Mutating a minibinder against UDP-N-acetylglucosamine kinase

The starting design is a 63-residue, three-helix minibinder that lies with its first helix against a mostly helical surface of bacterial UDP-N-acetylglucosamine kinase. All structures and binding outcomes here are computed predictions, not measurements.

Target sequence: MIFLLGGPPRVGKSIISREIQQKHTVSVVSTDTLGAVLENVLSPEATPDLFVFGKFHEMPMAERVKLIMKDPAELISYVRKESYVVWKAVEAFIRRENDEGRDILIEGVAILPELMGQLEDIPHRVVFIGNQGENHKENIKKSAEENEYDWMRGVSNRYIGAFAVFVKRMSGYIEQETMKYGFKYIEMDKELFGDVTEEVMKSLGLSTS

Starting binder: MSEEDDIELSIEIARLILVMSEKDDKDAVVVIVMNKVRSMKDKGMTNEEIREELKKLREKYKS

Modelled complex:
């Protein structure tokens, strides 16, 4: 069975996916991993849309903050551009795992509501999460302090604040897209994180025991 | 065709990362695997040869 967990960056997809993996015999793959692999195989000249975020991060940090605060929707379009390239590999990977009869959870930003129609011919279950709460800045700061591999490590507080605005805005965008395409959206801005994980598992048809 | 070959290589890389990440940190595994792939390309190996080598490594890690 193919399970899909979509949503913006930093809304808890990886944490929920790890809990699902611990409770069930399900392999977990991140679309961020497939994206990183593709960046090492494809070139910017041949596939410029894959490198839009890389080019954004080459900008001076003050310019990045200004762009986000002026129009966070432009950064959403960058995510969509990269996602369309990454999705080619994600879809092919899904079809191969399905042909081999494996149970796999794929989580990541490249799982967009608008792309799910490409899987209509295979059995799959999908849910989307977002977080429209006010705690993104604090959560990102904690992760950057605690995780050596966090790409937000070493960025300014002003940039963290701008990125938090973007994550909230993208969460609202994903909610609107799930309503448009007929998918489940689960809001993470709740008092009990464990209840959200159980709701995600139920939406994927997984036992919450 | 070239895009298809690159996608197939990317899938074999991802499958090796998946098996290795069961025992090790995913971020470190990605770096290790991509360095191996880069080394094989620098030796002049084709995408097909690299895919076969990655399949052998994956089977070894499963045992």
């Amino acid at each position: 069975m193919i399970f899909l967990l979509g949503g913006p960056p930093r809304v808890g997809k990886s944490i929920i996916s790890r809990e699902i993996q611990q409770k069930h015999t399900v392999s977990v793959v991140s679309t961020d991993t497939l994206g990183a692999v593709l960046e090492n195989v494809l070139s910017p000249e041949a596939t410029p849309d894959l490198f839009v975020f890389g080019k954004f991060h080459e900008m001076p940090m003050a310019e990045r903050v200004k762009l986000i605060m002026k129009d966070p929707a432009e950064l959403i379009s960058y995510v969509r551009k990269e996602s369309y390239v990454v999705w080619k590999a994600v879809e092919a990977f899904i079809r191969r795992e399905n042909d081999e009869g494996r149970d796999i959870l794929i989580e990541g930003v490249a799982i967009l509501p608008e792309l799910m129609g490409q899987l209509e011919d295979i059995p799959h279950r999908v849910v989307f999460i977002g977080n429209q709460g006010e705690n993104h800045k604090e959560n990102i700061k904690k992760s950057a302090e605690e995780n050596e591999y966090d790409w937000m490590r070493g960025v300014s507080n002003r940039y963290i604040g701008a990125f938090a605005v973007f994550v909230k805005r993208m969460s609202g965008y994903i909610e609107q897209e799930t309503m448009k395409y007929g998918f489940k959206y689960i809001e993470m801005d709740k008092e009990l994180f464990g209840d959200v994980t159980e709701e995600v598992m139920k939406s994927l048809g997984l036992s919450t025991s | 065709m070239s895009e298809e070959d690159d996608i197939e290589l990317s899938i074999e890389i991802a499958r090796l990362i998946l098996v290795m990440s069961e025992k090790d940190d995913k971020d470190a595994v990605v770096v290790i695997v991509m360095n191996k792939v880069r080394s094989m390309k620098d030796k002049g190996m084709t995408n097909e040869e690299i895919r076969e080598e990655l399949k052998k490594l994956r089977e070894k890690y499963k045992s």

Target residues are always labelled as such, and all others belong to the binder. Along helix 1, Asp6, Ile7, Ser10, Ile11, Ile13, Ala14 and Leu18 cover a largely hydrophobic strip that includes target Leu42, Leu38, Phe93 and Val29. Beside it, salt bridges join Glu3 to target Lys88, Glu8 and Glu12 to target Arg96, and Arg15 to target Glu97 and Glu100. Met34 of helix 2 rests on target Asn40, while Lys62 of helix 3 lies near the like-charged target Arg102.

1. Asp6 to Leu, in helix 1, leaves predicted binding about the same. Both side chains lie against target Val41 and Leu42. Leucine looks the better match for these nonpolar neighbors, but it brings no clear benefit, and the starting design remains the current lead.

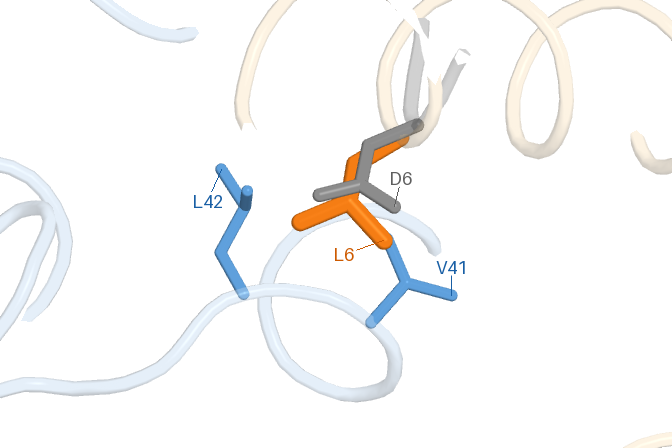
Asp6 to Leu beside target Val41 and Leu42, with the old side chain in gray, the new one in orange and target residues in blue. Dashes in these pictures mark polar contacts in a single prediction; some don't hold up in repeat predictions, and the text doesn't count them.

2. Leu18 to Ile, further along helix 1, is neither favored nor disfavored by the calculation. Isoleucine keeps the contact with target Val29 and also reaches target Phe93, so an added contact need not mean a better design. The mutation is not kept.

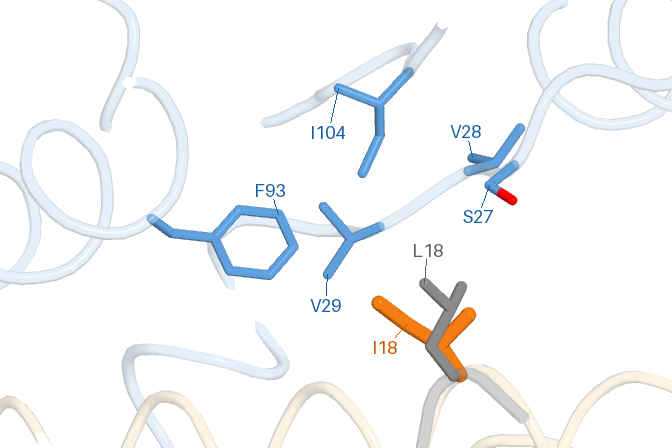
Leu18 to Ile among target Ser27, Val29, Phe93 and Ile104.

3. Ala14 to Thr, in the middle of helix 1, is predicted to improve binding. Alanine touches target Leu34, whereas threonine touches both that residue and target Phe93. The larger, branched side chain probably fills space that alanine leaves open between them. This mutant becomes the current lead.

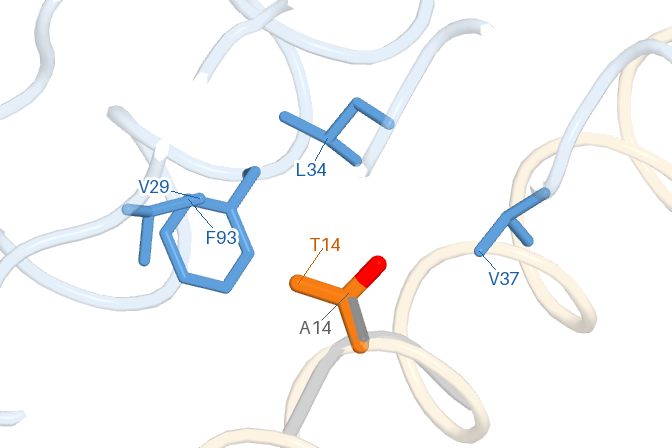
Ala14 to Thr with target Val29, Leu34, Val37 and Phe93.

4. With Ile7 to Leu, Arg15 to Ile and Ile17 to Leu in helix 1, plus Asp27 to Leu in helix 2, predicted binding is far weaker. In the current lead, Ile7 lies against target Lys88 and Ala89, Arg15 pairs with target Glu97 and Glu100, Ile17 meets target Thr33, and Asp27 grazes target Tyr149. The mutant cannot be placed reliably, so its contacts are unknown. Removing the salt bridges while reshaping nearby packing may be too much, but no single mutation can be blamed. All are discarded.

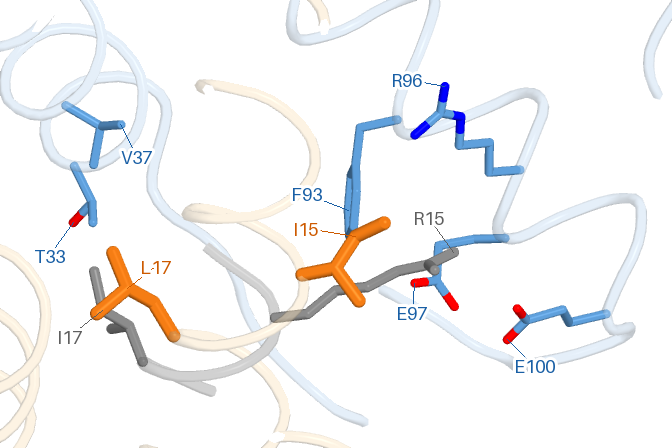
Arg15 to Ile and Ile17 to Leu, with target Thr33, Val37, Phe93, Glu97 and Glu100.

5. Met34 to Tyr, in helix 2, makes little difference to predicted binding. Methionine touches target Val37 and Asn40 in the current lead, and tyrosine keeps only the latter. Elsewhere, Lys26 gains a hydrogen bond to target Thr33, Ile17 leaves that residue, and Arg38 loses its hydrogen bond to target Asn40. These shifts may offset one another, and Met34 stays.

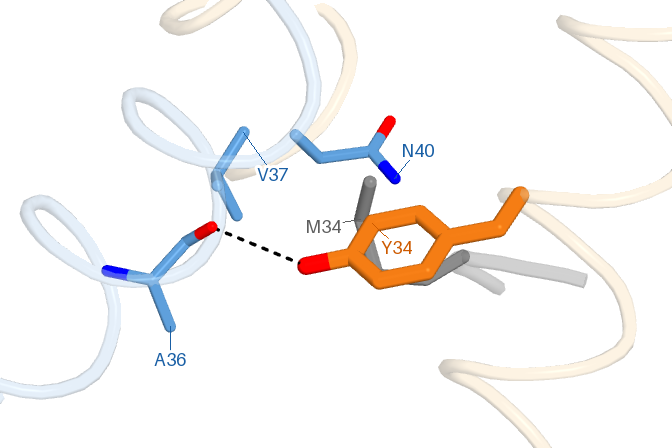
Met34 to Tyr near target Ala36, Val37 and Asn40.

6. Asp6 to Ile, Glu8 to Asn, Leu9 to Lys and Ser10 to Asp, all in helix 1, are together strongly disfavored by the calculation. Beforehand, Asp6 and Leu9 touch target Val41, Glu8 pairs with target Arg96, and Ser10 sits against target Leu38. Afterwards, no trustworthy binding arrangement emerges. New charges at positions 9 and 10 would face hydrophobic residues, where shedding water is costly. That is a plausible cause, though it cannot be separated from the other changes. The current lead stands.

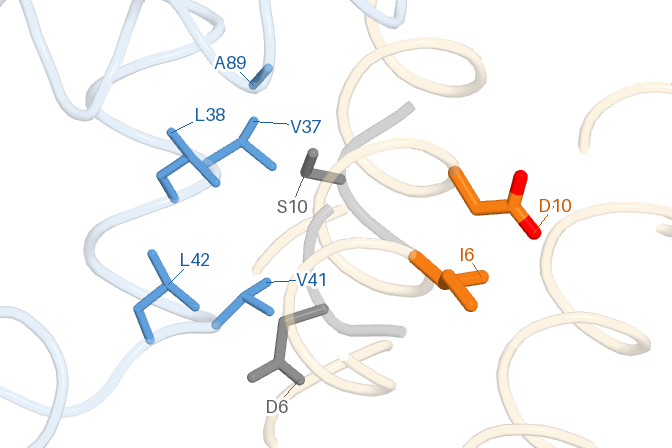
Asp6 to Ile and Ser10 to Asp, with the mutant laid onto the earlier design's pose beside target Leu38, Val41 and Leu42.

7. Arg15 to Gln, in helix 1, has no clear effect on predicted binding. Arginine forms salt bridges with target Glu97 and Glu100 but sits near the positive target Arg96. Glutamine instead hydrogen-bonds to target Arg96 and Glu97 and leans on target Phe93. Relief from repulsion, together with these new contacts, may repay the lost bridges. Arg15 is retained.

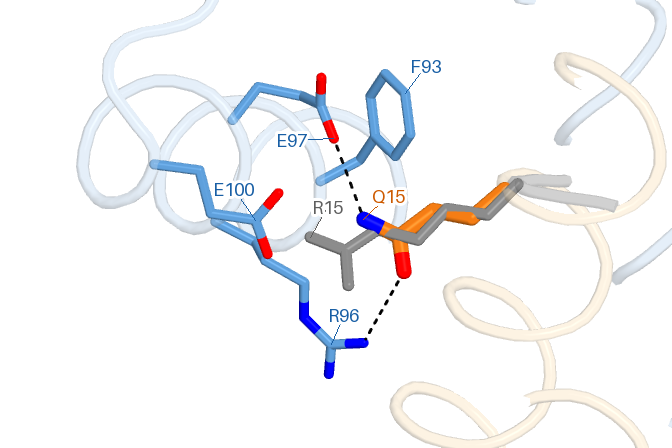
Arg15 to Gln with target Phe93, Arg96, Glu97 and Glu100.

8. Ile11 to Val, in helix 1, gives stronger predicted binding. Although smaller, valine keeps the contacts with target Ala92 and Phe93 and adds one with target Arg96, while Arg15 now meets target Phe93. Trimming the side chain may let the helix settle more snugly. The current lead now carries Val11 and Thr14.

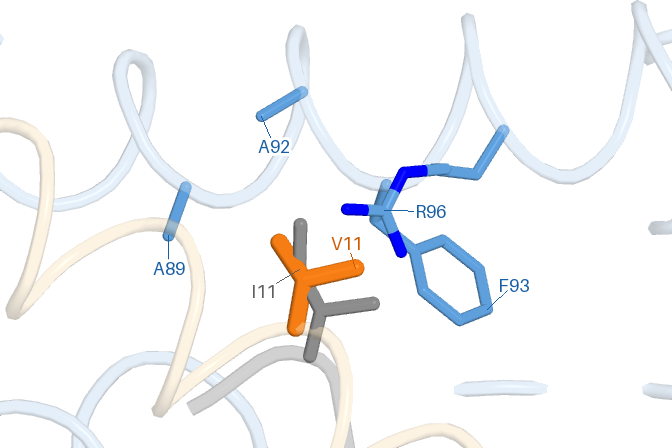
Ile11 to Val among target Ala89, Ala92, Phe93 and Arg96.

9. Arg15 to Gln, now made alongside Val11, again leaves predicted binding essentially unchanged. Glutamine gives up the bridges to target Glu97 and Glu100 but removes a positive charge near target Arg96 and Arg102. It stays against target Phe93 and hydrogen-bonds to target Arg96 and Glu97. The trade appears even and is not adopted.

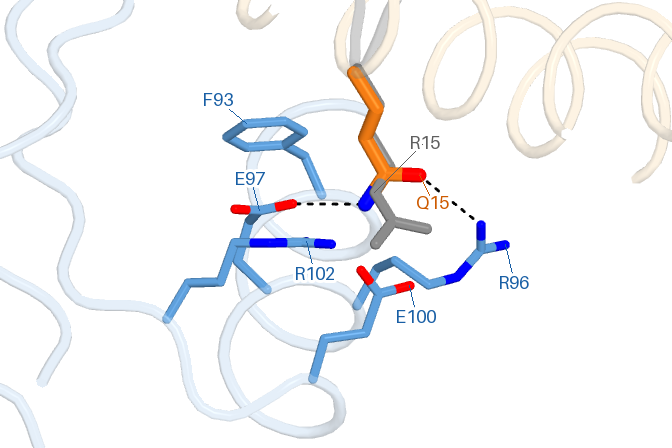
Arg15 to Gln with target Phe93, Arg96, Glu97, Glu100 and Arg102.

10. Val30 to Glu, in helix 2, is neutral in the calculation. Either residue only brushes target Thr33, so the new charge can probably remain in water. Met34 slips off target Val37 and Lys55 comes near the like-charged target Arg96, without evident net cost. Val30 stays.

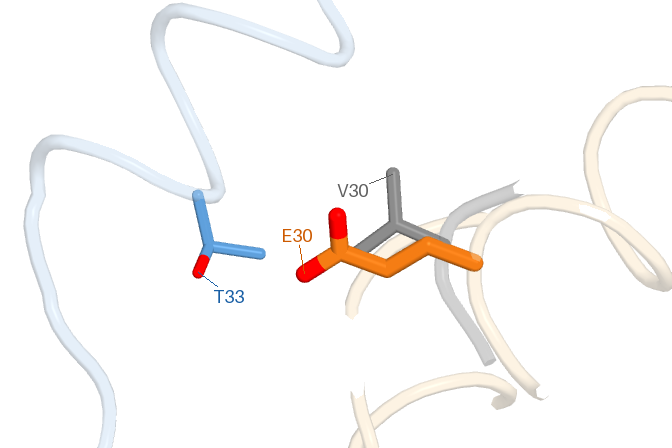
Val30 to Glu near target Thr33.

11. Asp27 to Leu, in helix 2, is predicted to impair binding when made alone. Aspartate grazes target Tyr149, whereas leucine finds no lasting partner. Met34 also loses target Val37, while Lys26 gains packing and a hydrogen bond at target Thr33. These contacts do not readily explain the result, although a hydrophobic side chain may be poorly suited to a spot with nothing to bury it. The mutant is dropped.

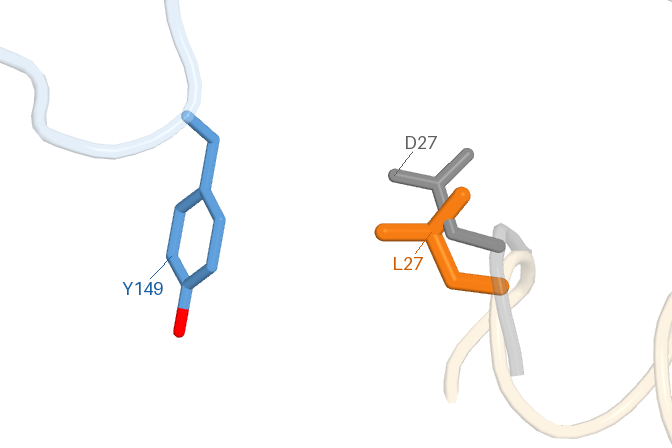
Asp27 to Leu near target Tyr149.

12. With Asp27 to Asn, predicted binding holds steady. As with leucine, the faint contact with target Tyr149 disappears and Met34 leaves target Val37, so those losses are unlikely to explain the previous result. The comparison suggests that polarity matters here more than charge. The current lead keeps Asp27.

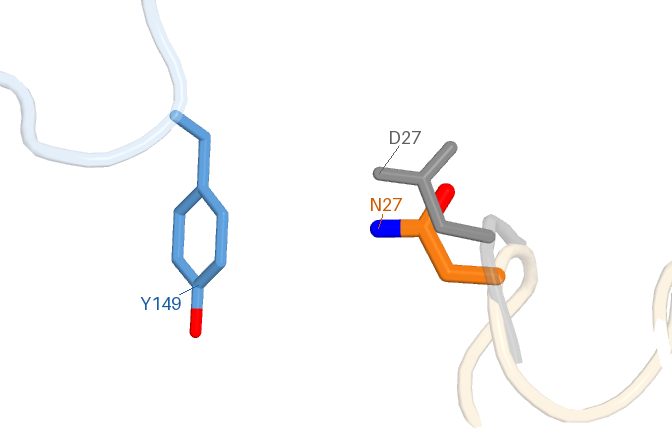
Asp27 to Asn near target Tyr149.

13. Glu3 to Phe, Asp6 to Leu and Leu18 to Val in helix 1, with Lys55 to Arg in helix 3, are favored by the calculation. Phe3 trades the salt bridge to target Lys88 for packing against target Leu42, Thr47 and Lys88. Leu6 keeps target Leu42, though both it and Leu9 lose target Val41. Val18 meets target Val29 and Phe93, whereas Leu18 in the current lead lies against target Ser27. Position 55 has no stable contact either way. Better hydrophobic coverage at both ends of the strip is a reasonable inference, but no mutation can take sole credit, and Leu6 alone was neutral earlier. The whole set passes into the current lead.

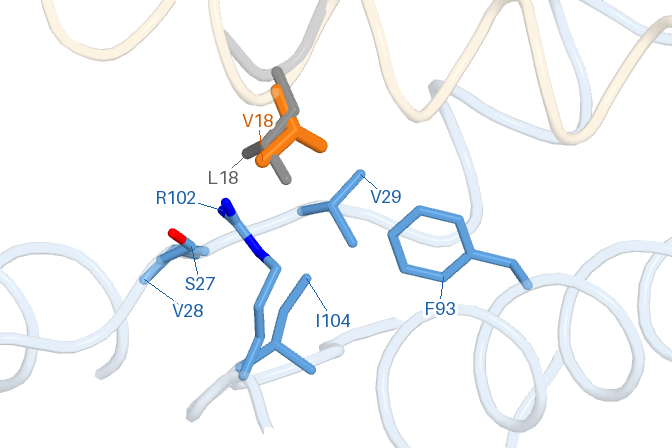
Leu18 to Val among target Ser27, Val29, Phe93, Arg102 and Ile104.

14. Asp27 to Asn, repeated on this new background, does not appreciably shift predicted binding. Neither side chain holds a contact with the target, which fits a peripheral site that accepts either polar residue. Asp27 remains.

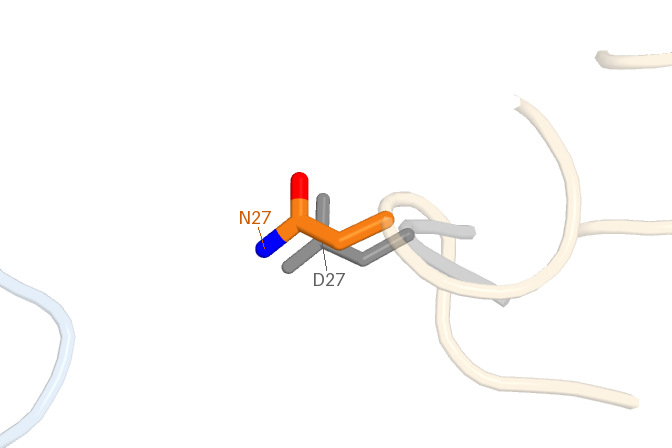
Asp27 to Asn, with no target residue close enough to be drawn.

15. Glu8 to Lys and Ser10 to Ala in helix 1, with Met34 to Leu and Lys41 to Leu in helix 2, leave predicted binding about where it was. Lys8 loses the salt bridge to target Arg96, and Leu41 loses a glancing contact with target Val41. Ala10 still meets target Leu38, and the binder's Leu34 still covers target Val37 and Asn40. Arg38 also loses its hydrogen bond to target Asn40. These polar links may be dispensable while the packing survives, though compensation among the mutations is possible. None is kept.

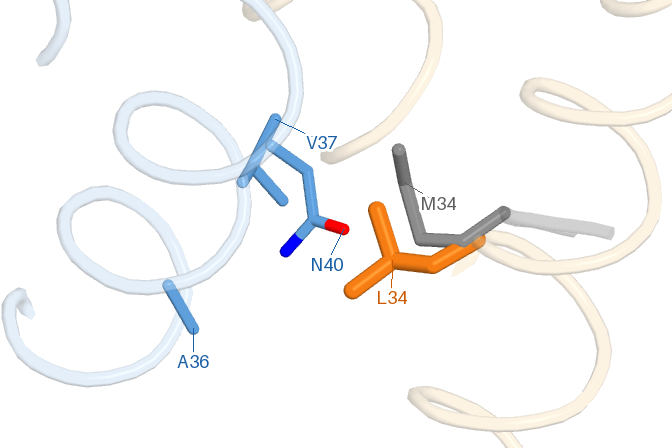
Met34 to Leu beside target Ala36, Val37 and Asn40.

16. Ile7 to Val and Glu8 to Asn in helix 1, Arg38 to Pro in helix 2 and Arg58 to Lys in helix 3 are predicted to impair binding severely. Val7 keeps target Ala89 but no longer reaches target Lys88, and Asn8 only skims target Arg96 in place of a salt bridge. Pro38 touches target Asn40 without the former hydrogen bond. Lys58 loses a faint contact with target Glu100, and Arg15 loses its bridge to that residue. Proline cannot donate a backbone hydrogen bond and may distort helix 2, but its effect is not isolated. The mutant is rejected.

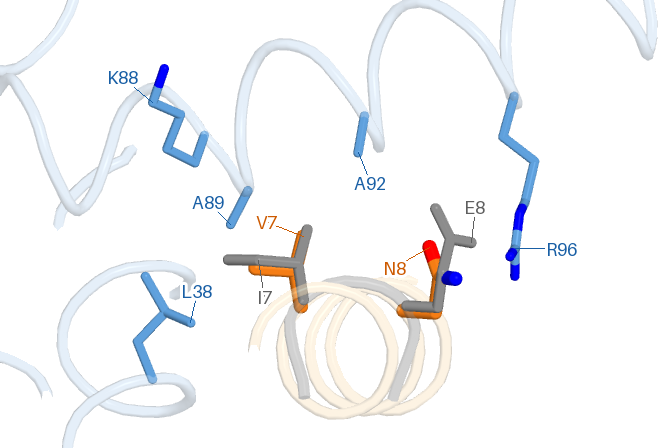
Ile7 to Val and Glu8 to Asn, with target Leu38, Lys88, Ala89, Ala92 and Arg96.

The best design overall is mutant 13, with a confidently modelled interface and far stronger predicted binding than the start. It carries Glu3 to Phe, Asp6 to Leu, Ile11 to Val, Ala14 to Thr, Leu18 to Val and Lys55 to Arg.

Final binder: MSFEDLIELSVEITRLIVVMSEKDDKDAVVVIVMNKVRSMKDKGMTNEEIREELRKLREKYKS

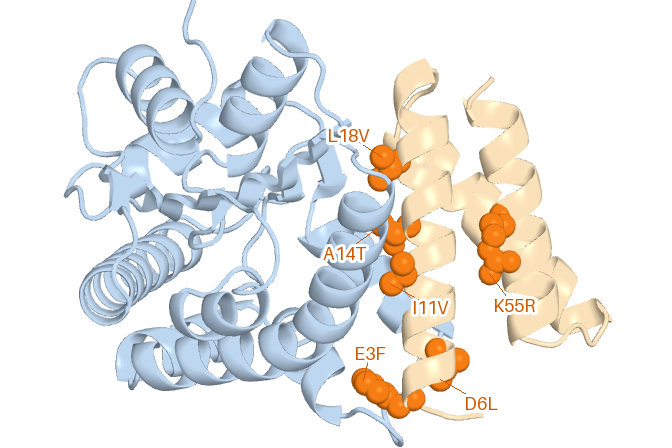
The final complex, with the target in pale blue, the binder in pale orange and side chains that differ from the start as orange spheres.

The predictions favor a first helix fitted closely around target Phe93. The clearest evidence is for compact, branched side chains at binder positions 11 and 14, where valine and threonine each help as single mutations. Aromatic Phe3, Leu6 and Val18 extend the nonpolar face, though their support comes only from a combined mutant. Isoleucines at 7, 13 and 17 and a small, uncharged residue at 10 complete that face, with methionine or leucine at 34 alongside.

The rim appears more forgiving. Position 15 accepts arginine or glutamine, the salt bridge from Glu8 may be optional, and in the final model Glu22 reaches target Ser27 and Arg102. The predictions argue for keeping position 27 polar rather than making it leucine. More tentatively, since the evidence comes from combined mutations, they argue against new charges at 9 and 10, a hydrophobic residue at 15, replacing Ile7, and proline within helix 2.